The target was an antibiotic biosynthesis monooxygenase from a Hydrogenedentes bacterium, or possibly one domain of it. Its site comprised helical surfaces, a loop and the strand that follows the loop.

Target sequence: MISVIAKIPLQEGKADEFTEAFKEVAKGVATEEGNFLYSLNFSKKEPDLAVIMERYQDKEALGVHSESDHYKAFGPRIKDLVAGPPEVVIMKEIIVA

The binder was a 125-residue nanobody with this starting sequence: QVQLVESGGGSVQAGGSLRLSCAASGSLSNLLTVGWFRQAPGKEREGVAALIRLLNFTYYADSVKGRFTVSLDNAKNTVYLQMNSLKPEDTALYYCAAAFLEEDSSGNAFSIDYWGQGTQVTVSA

Computed backbone of the complex, before any changes:
């Protein structure tokens, strides 16, 4: 199993617009058999930092996600909302309860 | 293991241009993100430009928009930063950093970050 954390700094006041774009890509992700988590999160302390948490069965499932039409459509919708370089970390799941 | 080597730094007068290169020791086919960062004396390191392949867009800091361009040459395994209309404020040590998708011996996928050594850019008035 693979875990992904994406941290996307947003321009002030853009969290709602980002959330609308995320809702659309999340509809497509729900059709991916190899995805087990796709959530958008904001902390109270960092209201302009979007945190996406994702889980995939394996590298093939991650590839299906990254090449999907719904994911390819996501980038262009958010490109003007970003205020800093996004950070994406891909990790092996060691233990899951 | 990927090594990143920056080159193309140097001295130039204000209004001039430079092109920085970041040569990777291997193929860019598994590249997830690549960015250029800079640090001037007495300042914190800042992200200047980044190409995020997973999100299909390029980020630029406001201070460099319209002047700097990131590009890839997959055949040469090289990332470029074209810097035009340079200002004294662009004087800094410039770093290339990239994240790659890698596999361990068991076939598990994960990302690893690599950093170059930096190349100096000096812009005189």
């Amino acid at each position: 199993m693979i875990s992904v954390i994406a941290k996307i700094p947003l321009q002030e006041g853009k969290a709602d617009e980002f959330t609308e774009a995320f809702k659309e890509v999340a509809k497509g992700v729900a059709t991916e058999e190899g995805n087990f988590l796709y959530s958008l999160n904001f902390s109270k302390k960092e209201p302009d930092l979007a945190v996406i948490m994702e889980r995939y069965q394996d590298k093939e499932a991650l590839g299906v996600h990254s090449e999907s039409d719904h994911y390819k459509a996501f980038g262009p919708r958010i490109k003007d909302l970003v205020a800093g370089p996004p950070e994406v970390v891909i990790m092996k799941e060691i233990i899951v309860a | 293991q990927v090594q990143l080597v920056e080159s193309g730094g140097g001295s130039v007068q204000a209004g001039g241009s430079l092109r920085l290169s970041c040569a990777a020791s291997g193929s860019l086919s598994n590249l997830l993100t690549v960015g250029w960062f800079r640090q001037a004396p007495g300042k914190e390191r800042e992200g200047v430009a980044a190409l995020i392949r997973l999100l299909n867009f390029t980020y630029y800091a406001d201070s460099v928009k319209g002047r700097f361009t990131v590009s890839l040459d997959n055949a040469k395994n090289t990332v470029y930063l074209q810097m035009n209309s340079l200002k004294p404020e662009d004087t800094a040590l410039y770093y290339c950093a990239a994240a790659f998708l890698e596999e361990d011996s068991s076939g598990n996928a994960f990302s690893i970050d690599y950093w170059g050594q930096g190349t100096q850019v000096t812009v005189s008035a």

All structures were predicted, and every outcome was computed from them rather than measured. Residues are numbered sequentially along each chain, not by an antibody scheme.

Initially, the binder's CDR2 lay against the target's helical residues from Tyr71 to Lys79 and its loop from Val82 to Pro86, while CDR3 met target Ile90, Lys92 and Lys59. Each step made one change to the working design, the best found up to that point.

Step 1 changed binder Tyr59 to Arg. This CDR2 tyrosine had rested on target Val82, Ala83, Gly84 and Pro85. The variant's predicted grip was far looser than before. No reliable placement of the binder emerged, although a flexible, charged side chain plausibly suited this uncharged loop poorly.

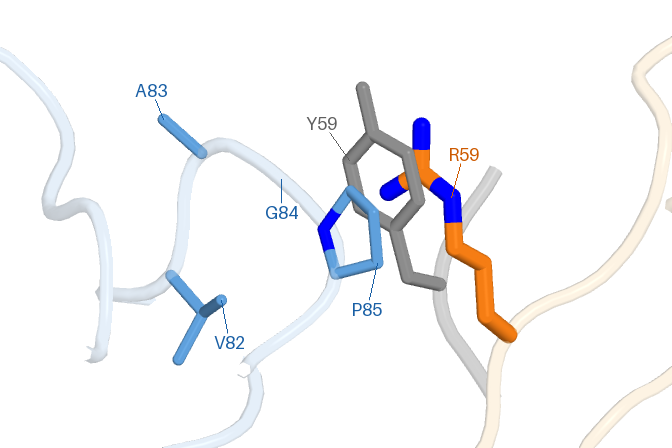
Binder Tyr59 (old side chain, gray) to Arg (new side chain, orange), with target Val82 through Pro85 (blue). In every panel, a dashed line is a polar contact in that particular model; a bond that most other predictions lack is treated as absent in the text.

Step 2 changed binder Tyr59 to His, against the same loop. The variant was predicted to bind more weakly than the working design. Histidine kept target Ala83, Gly84 and Pro85 but missed Val82, suggesting that the smaller, more polar ring covered too little surface.

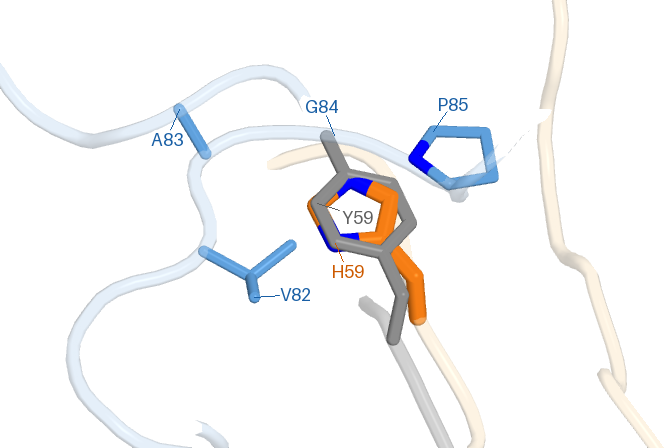
Binder Tyr59 to His, with target Val82 through Pro85.

Step 3 changed binder Tyr59 to Phe, removing the hydroxyl from the ring on that loop. This appeared inconsequential for predicted binding, and tyrosine stayed. Phenylalanine preserved the loop contacts, while binder Phe57 gained target Gly75. The ring therefore seemed to matter more than the hydroxyl.

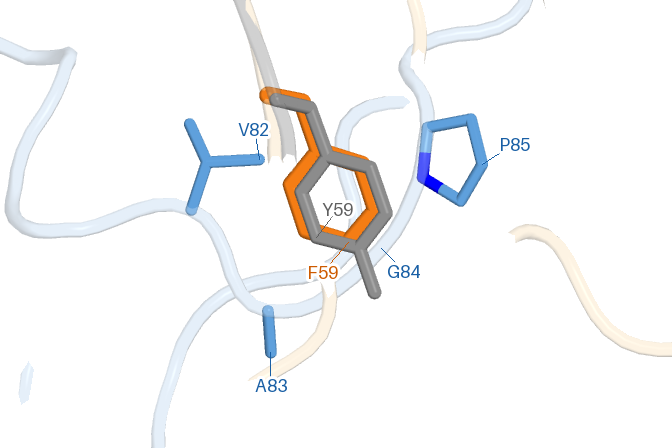
Binder Tyr59 to Phe, with target Val82 through Pro85.

Step 4 changed binder Thr33 to Gln in CDR1, where threonine had made no consistent target contact. In models of the complex, the variant bound more favorably, and it became the working design. Glutamine hydrogen-bonded to the backbone of target Pro86, and binder Phe57 gained target Gly75. The longer side chain probably bridged a gap that threonine could not.

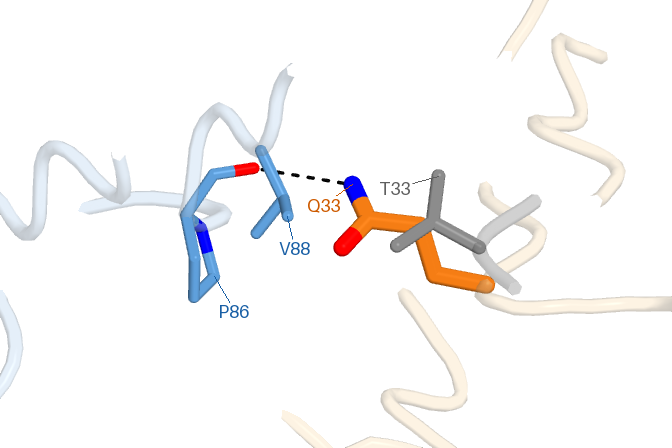
Binder Thr33 to Gln, near target Pro86 and Val88.

Step 5 changed binder Ser111 to Phe in CDR3. Serine had lain against target Ile90, hydrogen-bonding to its backbone through both main chain and hydroxyl. For predicted binding, the change was strongly detrimental and was discarded. The complex could not be modelled with confidence, so crowding of the paired backbones by the ring remained only a possible explanation.

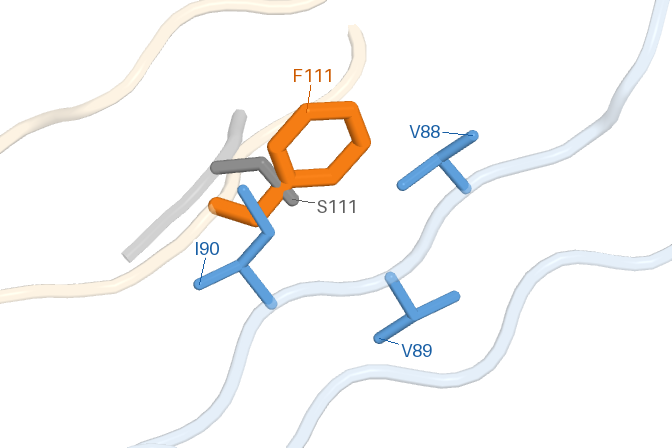
Binder Ser111 to Phe, beside target Val88, Val89 and Ile90.

Step 6 changed binder Leu54 to Phe in CDR2. Leucine had touched target Val88, and its backbone had hydrogen-bonded to target Tyr71. The modelled grip was tighter than before, and the change was carried forward. Phenylalanine retained both interactions and added target Pro86, probably because its broad ring covered more of this nonpolar patch.

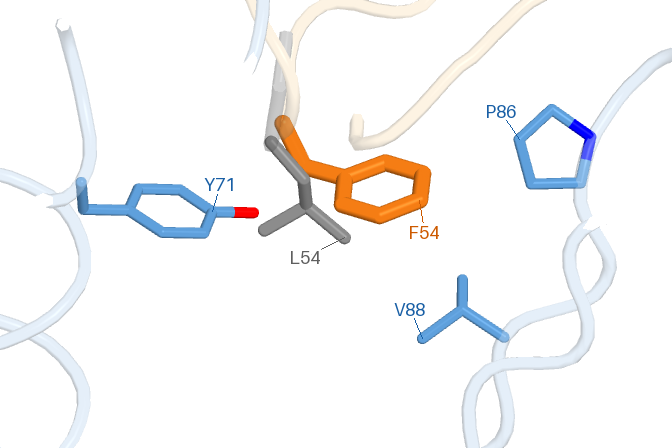
Binder Leu54 to Phe, with target Tyr71, Pro86 and Val88.

Step 7 changed binder Ala99 to Leu, at a CDR3 position with no persistent target contact. Against the working design, the variant was predicted to bind more tightly, and it took that design's place. Leucine reached target Val88, apparently filling space beside a hydrophobic side chain that alanine's methyl group had left open.

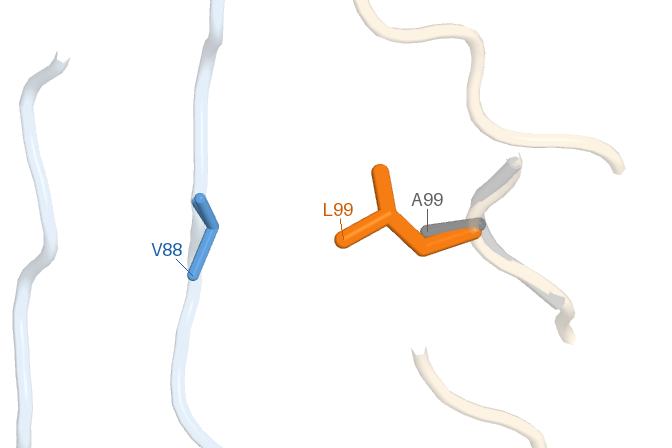
Binder Ala99 to Leu, near target Val88.

Step 8 changed binder Ser111 to Gly, deleting the side chain that had touched target Ile90 and bonded to its backbone. This appeared detrimental to predicted binding, so serine remained. Of the interactions with Ile90, only the bond between main chains survived, although binder Phe110 gained target Lys92. Loss of the hydroxyl and greater backbone flexibility may both have contributed.

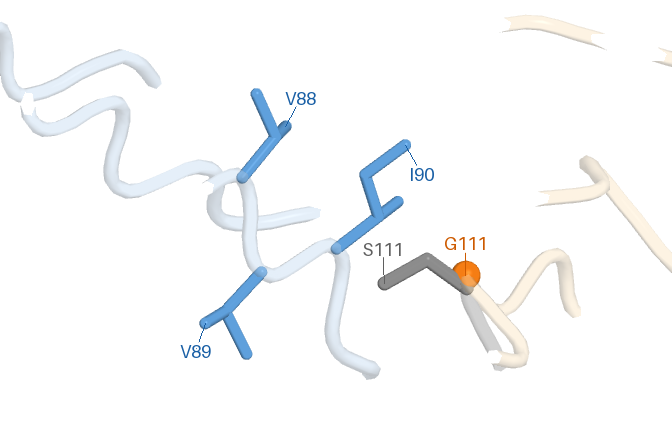
Binder Ser111 to Gly, beside target Val88, Val89 and Ile90.

Step 9 changed binder Phe57 to Leu in CDR2. The ring had sat among target Gly75, Ile78, Lys79 and Val82. In the computed complex, the variant bound less favorably than the working design. Leucine kept Gly75 and Lys79 but lost Ile78 and Val82, suggesting that it fell short of the most hydrophobic part of this surface.

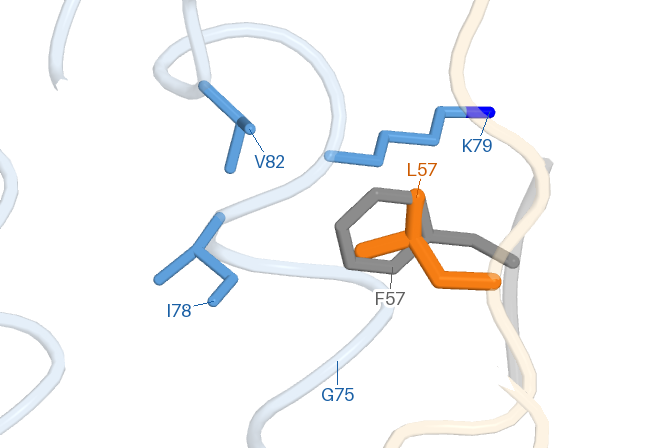
Binder Phe57 to Leu, with target Gly75, Ile78, Lys79 and Val82.

Step 10 changed binder Phe54 to Val. Phenylalanine had covered target Pro86 and Val88, with a backbone hydrogen bond to target Tyr71. The change was predicted to harm binding and was not kept. Valine touched Tyr71 but lost the bond and both other contacts. Taken with leucine, this suggested that the position favored a large nonpolar side chain.

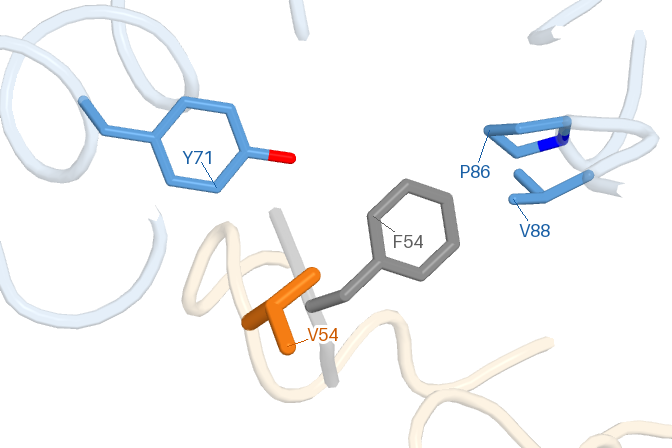
Binder Phe54 to Val, with target Tyr71, Pro86 and Val88.

Step 11 changed binder Phe110 to Trp, where the CDR3 ring had only grazed target Ile90. The expected grip was neither tighter nor looser, and phenylalanine stayed. Tryptophan merely brushed target Ile90 and Met91, probably too lightly for its size to matter. Target Lys59 gained hydrogen bonds with the backbones of binder Asp104 and Gly107 but lost contact with binder Ala109.

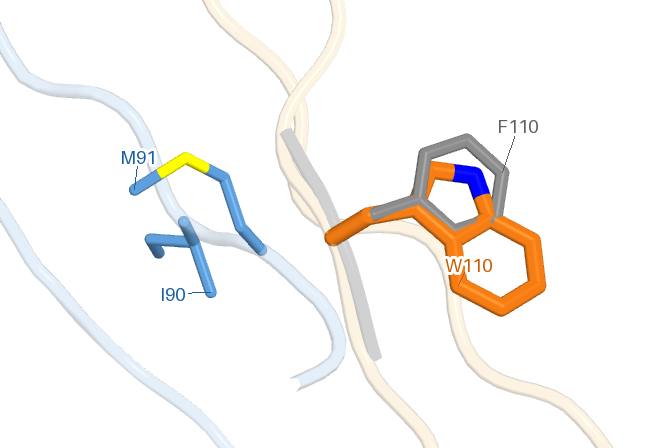
Binder Phe110 to Trp, near target Ile90 and Met91.

Step 12 changed binder Glu103 to Gln in CDR3. Glutamate had lain against target Lys59 and formed a salt bridge with it. The variant and the working design were predicted to bind about equally, so glutamate remained. Glutamine still touched Lys59 and hydrogen-bonded to it, while binder Leu99 lost target Val88. A neutral polar partner seemed sufficient for this lysine.

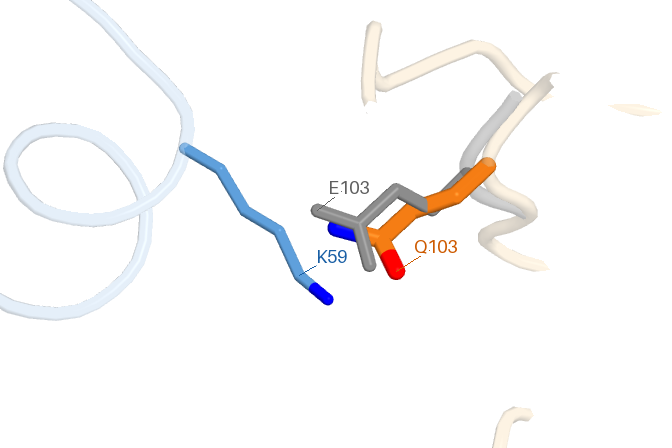
Binder Glu103 to Gln, beside target Lys59.

Step 13 changed binder Tyr59 to Asn. Tyrosine had spanned target Val82 through Pro85 and by now also hydrogen-bonded to the Ala83 backbone. The change appeared detrimental to modelled binding and was dropped. Asparagine bonded to the backbones of Val82 and Gly84 but rested only against Gly84. The new polar interactions apparently could not replace the ring's broad coverage.

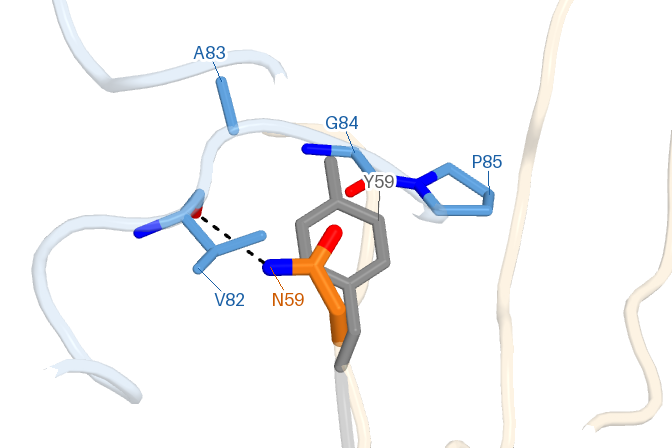
Binder Tyr59 to Asn, with target Val82 through Pro85.

Step 14 changed binder Ser111 to Ile, replacing the serine hydrogen-bonded to target Ile90. In the modelled complex, the variant bound far less favorably than the working design. Isoleucine touched target Val88 and Ile90, but the hydrogen bonds disappeared. Binder Leu99, Leu101 and Glu103 also lost their packing against target Val88, Ile90 and Lys59, respectively, suggesting that the branched side chain displaced much of CDR3.

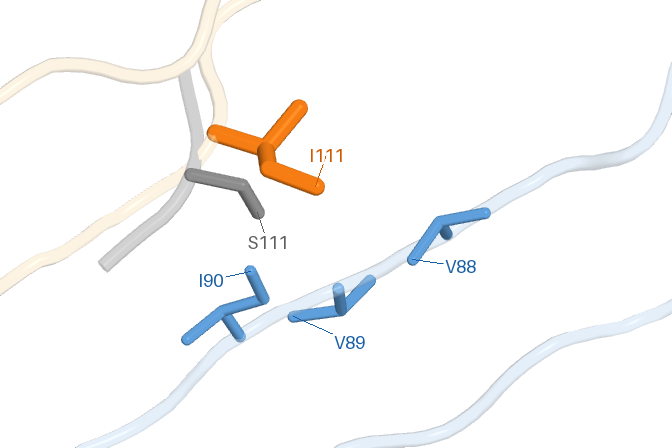
Binder Ser111 to Ile, beside target Val88, Val89 and Ile90.

Step 15 changed binder Asp113 to Glu in CDR3, where aspartate had made marginal contact with target Val88. For predicted binding, the change was neutral, and it was not adopted. Glutamate found no lasting partner, although binder Gly107 gained a main-chain hydrogen bond with target Lys59. Both acids probably lay too far out to contribute much.

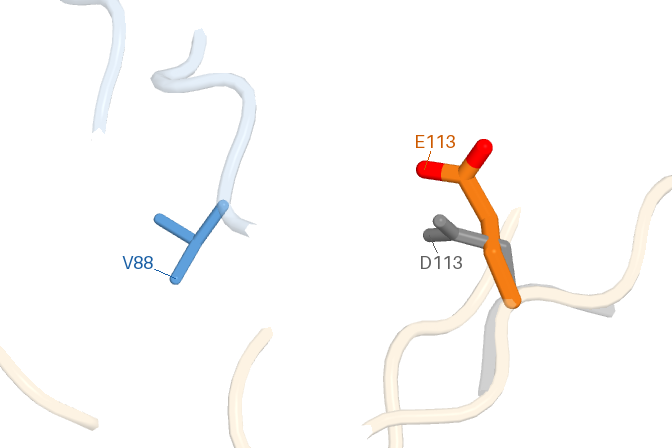
Binder Asp113 to Glu, near target Val88.

Step 16 changed binder Tyr59 to Ile, replacing the residue that covered the target loop and bonded to Ala83. The computed grip was looser than that of the working design. Isoleucine touched target Val82, Gly84 and Pro85 but lost Ala83 entirely, and binder framework residue Phe37 lost its contact with Pro85. Hydrophobicity alone seemed a poor substitute for a flat ring.

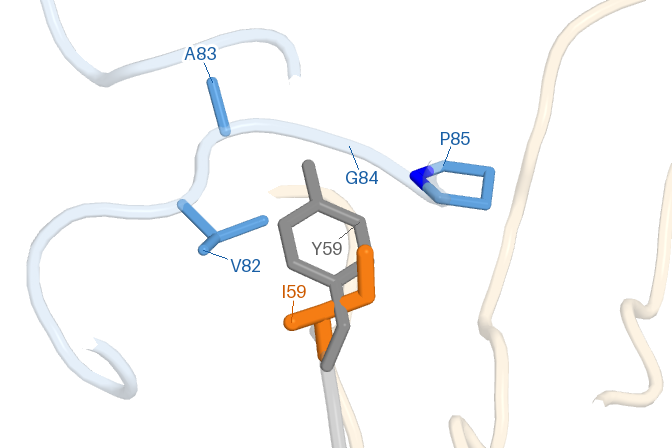
Binder Tyr59 to Ile, with target Val82 through Pro85.

Step 17 changed binder Phe110 to Tyr, adding a hydroxyl to the ring that skimmed target Ile90. Predicted binding was about level with the working design, which was retained. Tyrosine also only skimmed Ile90, consistent with a peripheral position. Binder Gly107 gained a main-chain bond with target Lys59, while binder Leu101 and Ala109 lost target Ile90 and Lys59, respectively.

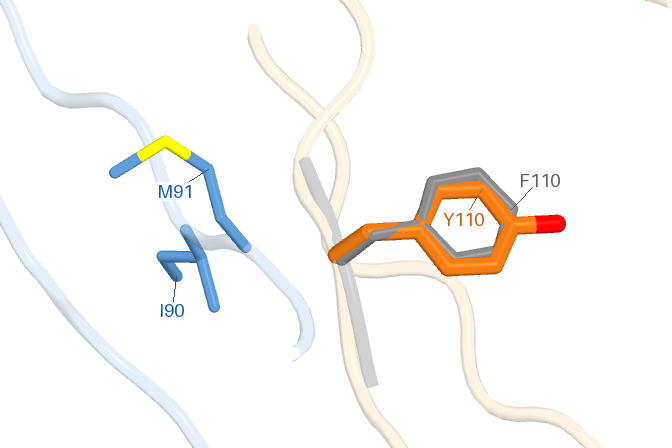
Binder Phe110 to Tyr, near target Ile90 and Met91.

Step 18 changed binder Asn108 to Trp in CDR3, where asparagine had rested on target Lys92. This appeared detrimental to computed binding, and asparagine stayed. Tryptophan kept Lys92 and reached target Ile94, but binder Glu103 no longer lay against target Lys59. Accommodating the bulky ring may have shifted CDR3 at a cost greater than the gain.

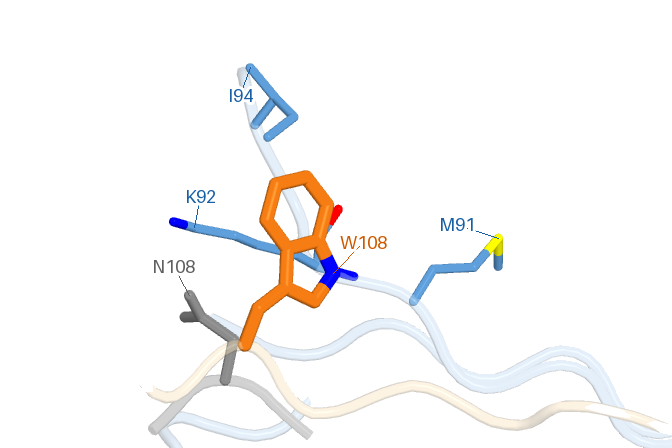
Binder Asn108 to Trp, with target Met91, Lys92 and Ile94.

Step 19 changed binder Phe57 to Tyr, at the ring lodged among target Gly75, Ile78, Lys79 and Val82. In the predicted complex, the variant bound far less favorably than the working design. Tyrosine touched the same residues, so the contacts did not explain the loss. One possibility was that its hydroxyl became buried without a hydrogen-bonding partner.

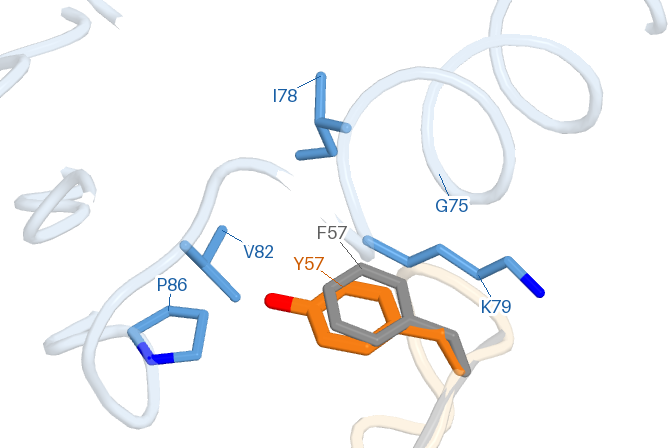
Binder Phe57 to Tyr, with target Gly75, Ile78, Lys79, Val82 and Pro86.

The best design overall combined Thr33 to Gln, Leu54 to Phe and Ala99 to Leu. It was predicted to bind far better than the starting nanobody, and its interface was modelled with confidence.

Final sequence: QVQLVESGGGSVQAGGSLRLSCAASGSLSNLLQVGWFRQAPGKEREGVAALIRFLNFTYYADSVKGRFTVSLDNAKNTVYLQMNSLKPEDTALYYCAALFLEEDSSGNAFSIDYWGQGTQVTVSA

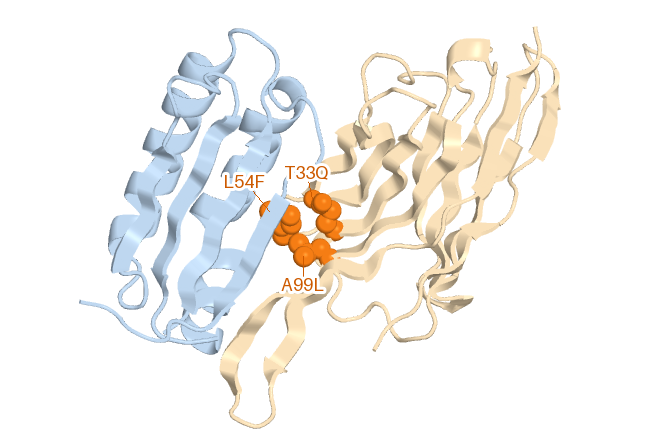
The final complex, with the target pale blue, the binder pale orange and the side chains that differ from the start as orange spheres.

Overall, the predictions favored a binder that covered the target's helix and loop with aromatic CDR2 residues. Binder position 54 did best with phenylalanine over target Pro86 and Val88. Position 57 preferred phenylalanine against target Ile78 and Val82, with leucine worse and tyrosine far worse. Position 59 accepted tyrosine or phenylalanine along target Val82 through Pro85, whereas histidine, asparagine, isoleucine and especially arginine were disfavored. Longer side chains helped at two positions that had lacked a partner: binder Gln33 reached the backbone of target Pro86, and binder Leu99 reached target Val88.

Along the target strand, the predictions favored a small, hydrogen-bonding serine at binder position 111, paired with target Ile90. Removing its side chain was costly, and bulky hydrophobic replacements were much more so. Tryptophan at binder position 108 was also best avoided, despite its added contact. Conservative changes at binder positions 103, 110 and 113 made little predicted difference, and target Lys59 accepted either an acid or an amide as its partner.